Student: The target is the ribosomal processing cysteine protease Prp from Bacillota.

Target sequence: MTKVEFFQDKKSNILGYIIDGHTGYDEYGKDIVCAAVSVLAQTGVISLQRNLKLENLTCVIKDGYIQVELPKKINDDDFKNAQIVLKTVLVGIESIMESYSGYITLKYREV

Starting minibinder: GFRFNFNFNFDFDDDDDSPEAFAEALLGAARALMEALANGMSLDELERELREQGASPEMQRAFRTAYRMAQ

In silico complex, binder last:
């Protein structure tokens, strides 16, 4: 079971996400669904870092765990572009869930 | 076969670059990885395919990390 959590503000803007693929088993390294979600989430981080050059990005990437959060001081243009990247990751995860229901838990948290 | 069609040089200020195209390419990469894993592709085969298809070093590391998570 891969757990996905998106952080939102009161206007439903996405502020970041956590991907945790270690739920339920120590041997989930054979989880194809977790691998696909990991690629989506890591590509989102790379896009924020490389294409938008957001160097103050909060980012943790380790075995089966990815966390990214936008910096609190961010200009309007970067914030708008970051929404495109973050929503793209969300849409991708939702599409995988259509084919692999029961393998992904998707939650939202207002921060 | 495994096909990696992700263009990482997306320009957000260019009207010709669309969020939908970016989303489709990204989802395609994820589904390609799922297919490769289901077919028993080795890590060496995955890395060779990524290099042959022009994946950036960052993307190669992302795919390798994801592959190891599935093992």
């Amino acid at each position: 079971m891969t757990k996905v959590e998106f952080f939102q503000d009161k206007k439903s803007n996405i502020l970041g996400y956590i991907i945790d693929g270690h739920t339920g088993y120590d041997e989930y390294g054979k989880d194809i669904v977790c691998a696909a979600v990991s690629v989506l989430a890591q590509t989102g981080v790379i896009s924020l870092q490389r294409n938008l050059k957001l160097e103050n990005l909060t980012c943790v990437i380790k075995d089966g765990y990815i966390q990214v959060e936008l910096p609190k001081k961010i200009n309007d243009d970067d914030f708008k572009n970051a929404q495109i990247v973050l929503k793209t990751v969300l849409v991708g995860i939702e599409s995988i869930m259509e084919s692999y229901s029961g393998y992904i838990t998707l939650k939202y948290r207002e921060v | 076969g495994f096909r990696f069609n992700f263009n990482f040089n997306f320009d957000f200020d260019d009207d010709d670059d669309s969020p939908e195209a970016f989303a489709e390419a990204l989802l395609g990469a994820a589904r390609a990885l799922m297919e490769a894993l289901a077919n028993g592709m080795s890590l060496d085969e995955l890395e060779r395919e990524l290099r042959e298809q022009g994946a950036s070093p960052e993307m190669q590391r992302a795919f390798r990390t994801a592959y190891r998570m599935a093992q």

Tutor: All structures and binding effects here are computed predictions, and none has been measured.

Student: The first step is F8L, in a binder loop. F8 lies against the target's I46 and R50 and makes a backbone hydrogen bond to N51. What happens?

Tutor: F8L is predicted to be damaging, and the variant cannot be placed reliably on the target. Leucine can still make backbone hydrogen bonds, so the likelier loss is the ring's broad surface. The starting design remains the running best.

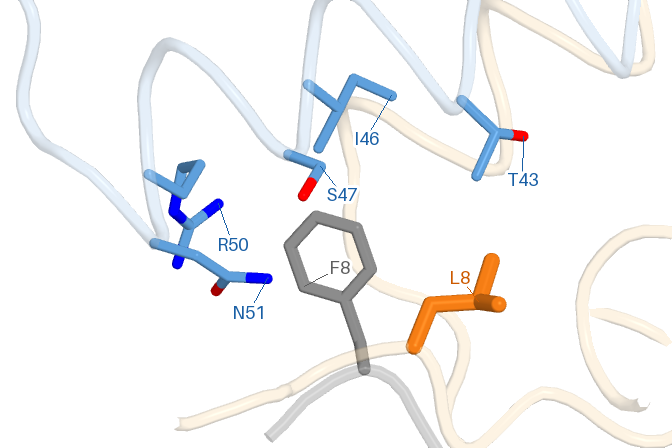
F8L beside target T43, I46, S47, R50 and N51, with the old side chain gray, the new one orange and target residues blue. In every panel, a dashed line is a polar contact in that particular model; the description keeps to bonds found in a majority of the models.

Student: What about R68K in the binder's third helix, where R68 has no consistent contact with the target?

Tutor: It is predicted to be tolerated, faring about the same, although the variant's placement is uncertain. Exchanging positive side chains away from the interface probably changes little. The mutation is not carried forward.

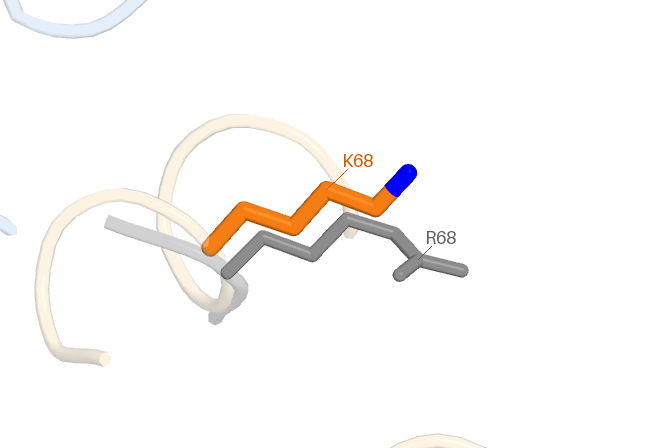
R68K, with no target residue near enough to draw.

Student: F22L is in the binder's first helix, where F22 touches the target's S47 and T88. How does it do?

Tutor: It outperforms the starting design in silico and becomes the running best. L22 keeps the T88 contact, while in the binder's loop F8 gains target T43, and F10 gains S47 and V85. A smaller hydrophobic side chain may leave room for the loop to settle closer.

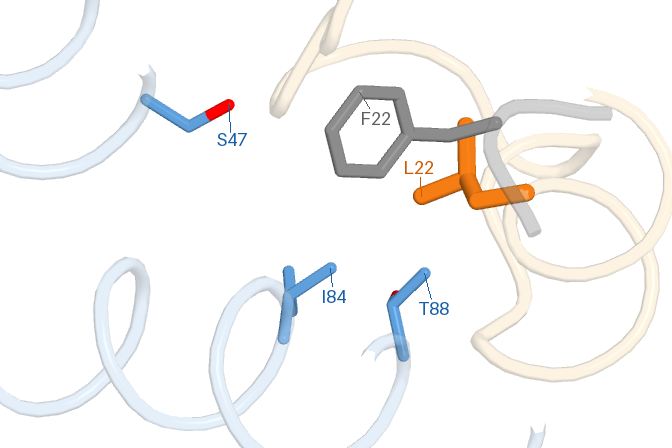
F22L with target S47, I84 and T88.

Student: With L22 in place, what does A66Y do? A66, in the third helix, rests against the target's A35.

Tutor: The mutation is predicted to be severely damaging, and no dependable binding arrangement emerges. Where two alanines meet, the helices can lie very close, so there is probably no room for a tyrosine ring.

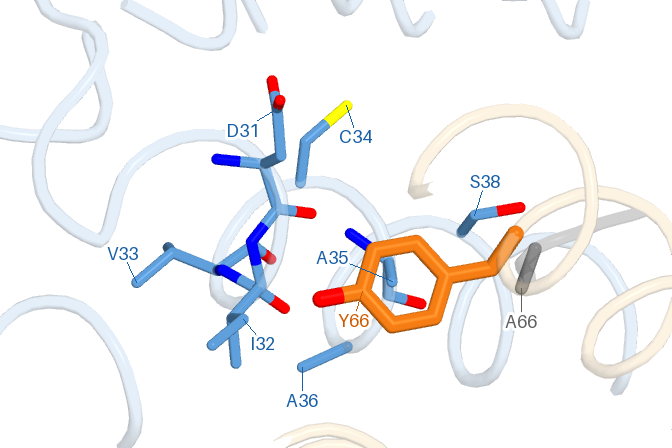
A66Y overlaid on the earlier design's pose, near target C34, A35, A36 and S38.

Student: And P19T? In the running best, P19 sits early in the first helix and touches the target's K87.

Tutor: P19T underperforms in silico, with its position on the target unresolved. Proline often suits the start of a helix, and its rigid, nonpolar ring can lie along a lysine's carbon chain. Threonine may do both jobs less well.

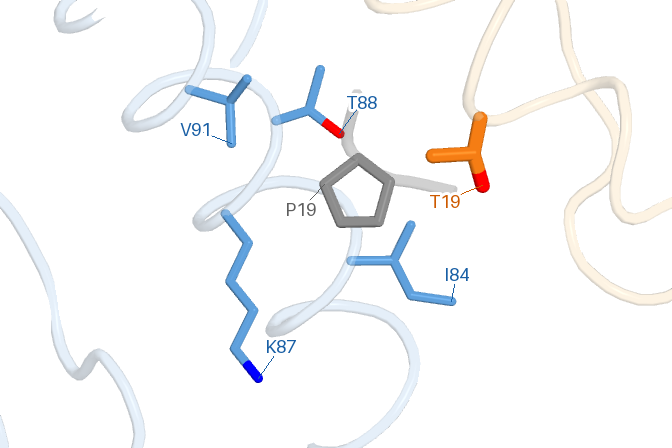
P19T superimposed on the earlier pose, with target I84, K87, T88 and V91.

Student: A70P comes at the end of the third helix, where A70 contacts the target's D31. What is the prediction?

Tutor: It underperforms by a wide margin, and the complex cannot be modelled with confidence. Proline lacks the backbone NH that continues a helix's hydrogen bonding, so it may distort this last turn against the target.

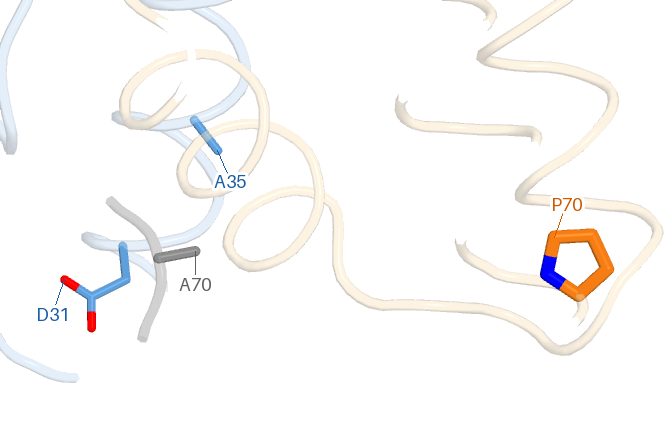
A70P laid onto the earlier pose, beside target D31 and A35.

Student: How about A23N? This first-helix alanine touches the target's T88 and V91.

Tutor: That is predicted to be damaging, and the variant's fit is in doubt. Asparagine is larger, more polar and less inclined to form a helix than alanine, any of which could matter against these methyl-bearing side chains.

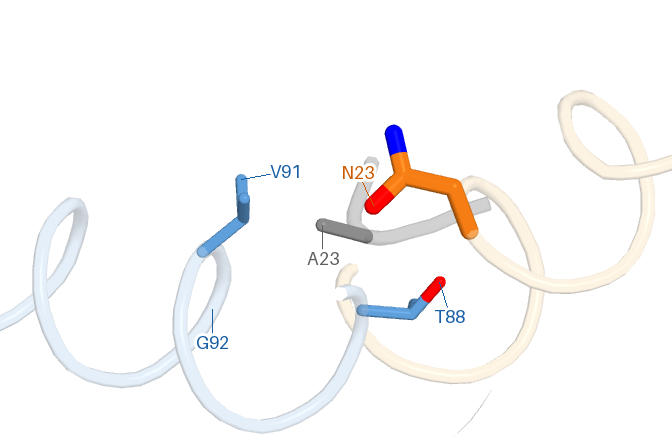
A23N with target T88, V91 and G92.

Student: E58K reverses a charge in the third helix. E58 lies against the target's I46 and forms a salt bridge with its R50. What follows?

Tutor: In silico, E58K underperforms badly and yields no trustworthy placement. The likely cause is that an attraction to R50 gives way to repulsion between positive charges.

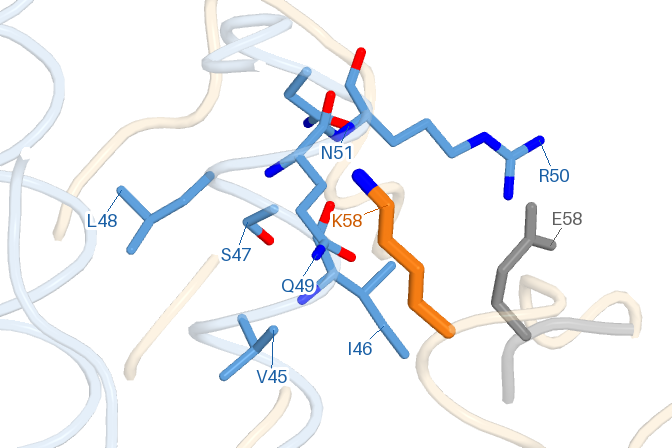
E58K overlaid on the earlier pose, near target I46, Q49, R50 and N51.

Student: F63L is in the same binder helix, and F63 contacts the target's V39. How does leucine fare here?

Tutor: It is predicted to be highly damaging, leaving the binding mode unclear. Being hydrophobic is apparently not enough. The ring may be needed to reach V39, or to support the binder's own core.

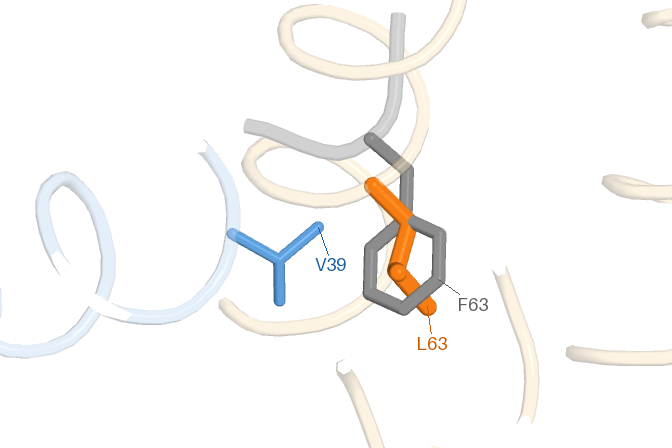
F63L next to target V39.

Student: What if A66, against the target's A35, is mutated with A66G?

Tutor: The variant falls far short of the running best in silico and has no reliable placement. Glycine removes the contacting methyl group and makes a helix more flexible. Taken with tyrosine, this suggests a site that needs a small side chain on a firm helix.

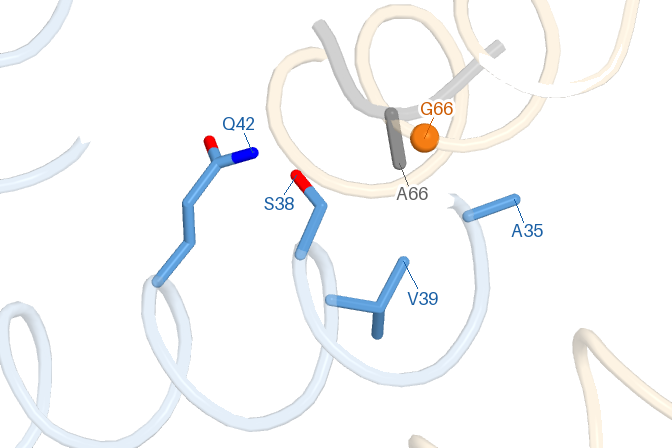
A66G with target A35, S38, V39 and Q42.

Student: L33R is in the first helix. In the running best, L33 also touches the target's A35. What does arginine do?

Tutor: A strongly damaging effect is predicted, and the model cannot settle how the variant binds. Arginine brings a long, charged side chain to a nonpolar patch, where it probably neither fits nor finds a partner.

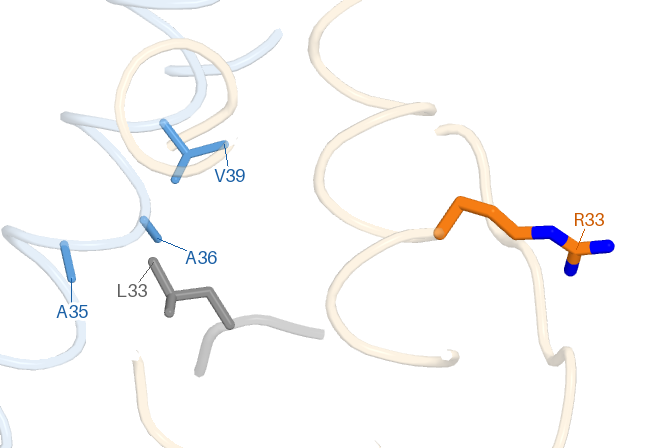
L33R superimposed on the earlier pose, with target A35, A36 and V39.

Student: Its neighbor M34 reaches the target's I32, A36 and Y100. What comes of M34D?

Tutor: M34D underperforms heavily in silico, without a credible bound arrangement. Methionine can mold itself to these largely hydrophobic residues. Aspartate is probably too short, and burying its charge would be costly.

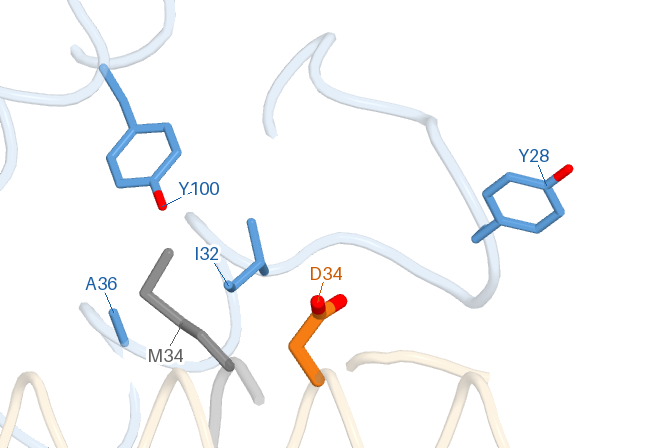
M34D among target Y28, I32, A36 and Y100.

Student: Next is A30Q, in the first helix, where A30 touches the target's A36 and L40. How does it compare?

Tutor: A30Q is predicted to be advantageous and joins L22 in the running best. Q30 keeps L40 and reaches the target's I96. Binder L26 gains V85 and T88, and binder T65 gains a hydrogen bond to Q42, while the contacts F8 and F10 acquired with F22L disappear. No hydrogen bond appears for Q30 itself, so its length probably helps by filling space that alanine leaves empty.

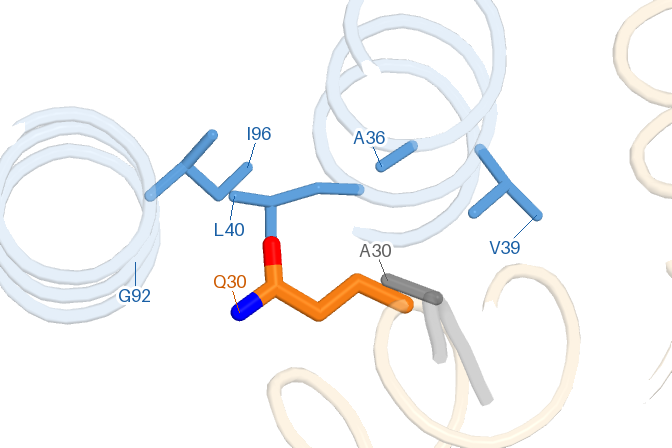
A30Q with target A36, V39, L40, G92 and I96.

Student: In this running best, A66 contacts the target's A35, S38 and V39. What does A66Y do on this background?

Tutor: Again it is predicted to be severely damaging, with the complex left uncertain. Alanine is closely surrounded, and Q30 seems to open no space for a ring.

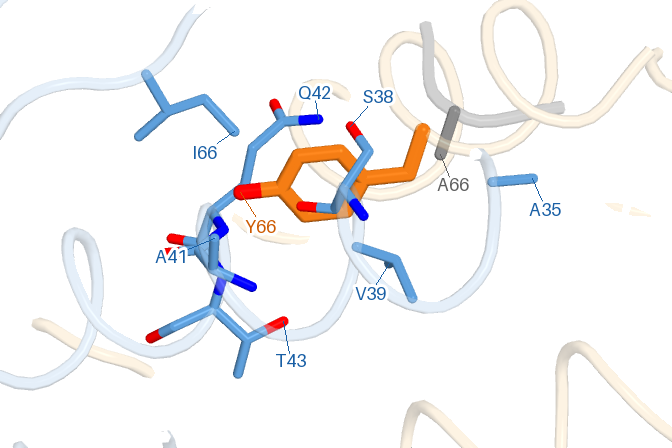
A66Y laid onto the earlier pose, near target A35, S38, V39 and Q42.

Student: And L33W, now that L33 touches both A35 and V39 on the target?

Tutor: It underperforms greatly in silico. W33 still meets both residues, and binder F10 gains target S47, I84 and V85. However, binder L26 loses V85 and T88, and Q30 loses L40. The bulky ring may lever the first helix out of position. Like arginine, tryptophan is larger than the leucine that seems to suit this spot.

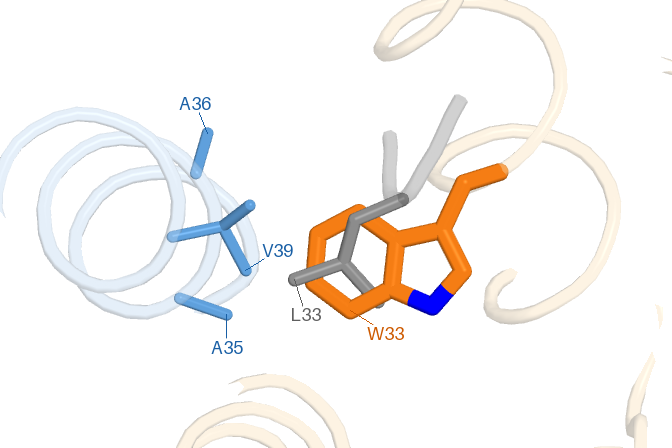
W33 in place of L33, beside target A35, A36 and V39.

Student: A66E puts an acidic side chain where alanine meets the target's A35, S38 and V39. What is the result?

Tutor: The prediction is that it is very damaging, and its binding geometry is unresolved. Glutamate favors helices, but it probably crowds the site, and none of those target residues offsets its charge.

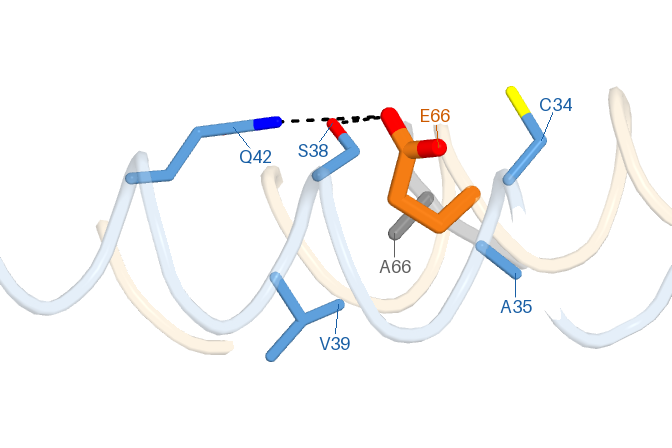
A66E with target C34, A35, S38, V39 and Q42.

Student: What about A66F, against those same target residues?

Tutor: Phenylalanine also underperforms by a large margin in silico, with no secure placement. It has neither a charge nor tyrosine's hydroxyl, so bulk is the likely problem shared by the larger replacements, while glycine offers too little.

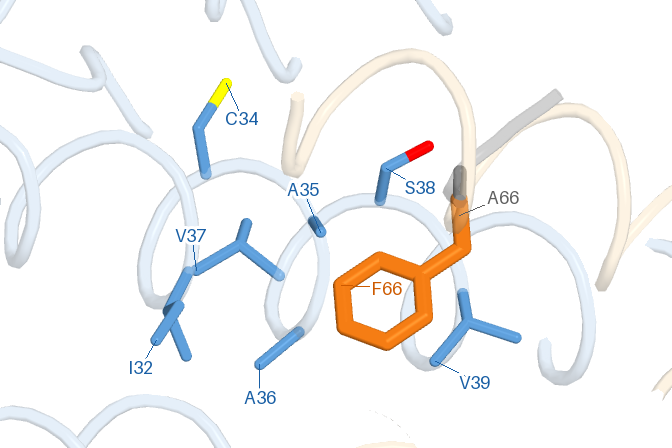
A66F overlaid on the earlier pose, near target C34, A35, S38 and V39.

Student: E58L replaces the glutamate that touches the target's I46 and pairs with R50. How does that go?

Tutor: It is predicted to be damaging. L58 touches both residues but cannot form the salt bridge. In the binder's loop, a backbone hydrogen bond to target N51 shifts from F10 to F12, and D15 gains a salt bridge with target K53. Binder P19 also gains N81, yet these additions apparently do not compensate. Both lysine and leucine point to the value of a negative charge facing R50.

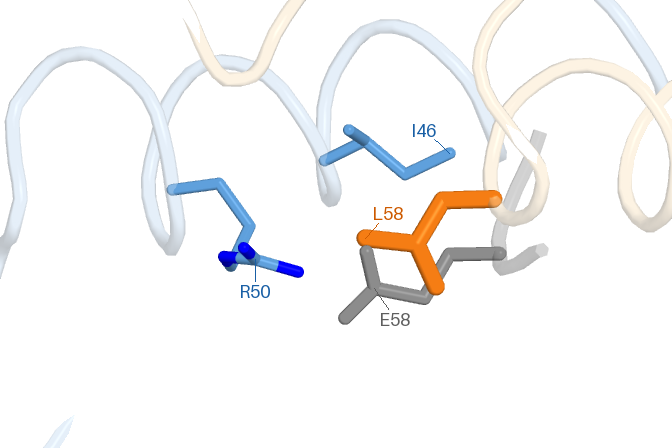
E58L beside target I46 and R50.

Student: L26M is in the first helix, where L26 contacts the target's T43, V85 and T88. What happens?

Tutor: L26M outperforms the running best by a wide margin in silico and is carried forward. M26 keeps those contacts and adds the target's L40 and G44. Binder L22 gains S47 and N51, and P19 gains N81, while F10 loses its backbone hydrogen bond to N51. Methionine's flexible, unbranched chain probably reaches deeper between the target's helices, letting the binder's helix seat more closely.

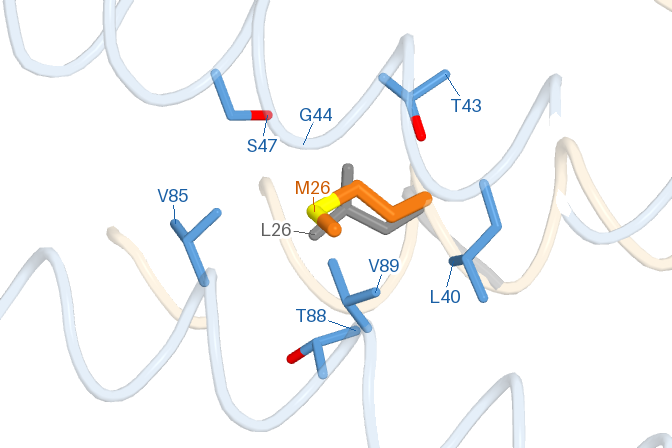
L26M among target L40, T43, G44, S47, V85, T88 and V89.

Student: Which design is best overall?

Tutor: The one carrying F22L, A30Q and L26M. It far outperforms the start in silico, and its interface is predicted with confidence.

Final sequence: GFRFNFNFNFDFDDDDDSPEALAEAMLGAQRALMEALANGMSLDELERELREQGASPEMQRAFRTAYRMAQ

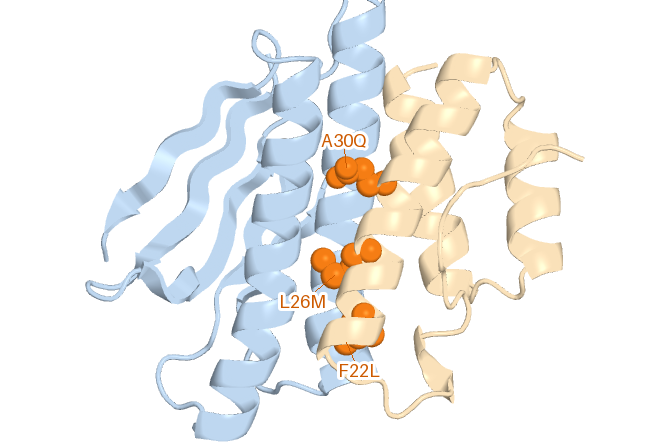
The final complex, with the target pale blue, the binder pale orange and side chains that differ from the start as orange spheres.

Student: So what does this target want from a binder?

Tutor: The predictions favor two helices fitted closely to a largely hydrophobic, helical surface. On the binder's first helix, they favor leucine over phenylalanine at 22, flexible methionine at 26 reaching target L40 and G44, and glutamine at 30 extending to I96. They also favor keeping P19, a small A23, a medium-sized hydrophobic L33 against target A35 and V39, and M34 against I32, A36 and Y100.

On the binder's third helix, they favor an acidic residue at 58 facing target R50, phenylalanine at 63 against V39, and alanine at 66 and 70. Loop residue F8 is preferred over leucine in the starting design, though it makes no steady contact in the final one.

The things to avoid, by these predictions, are charges on the nonpolar patches at binder positions 33 and 34, a positive charge facing target R50, extra bulk at 33 or 66, and residues likely to unsettle the helix, such as glycine at 66 or proline at 70.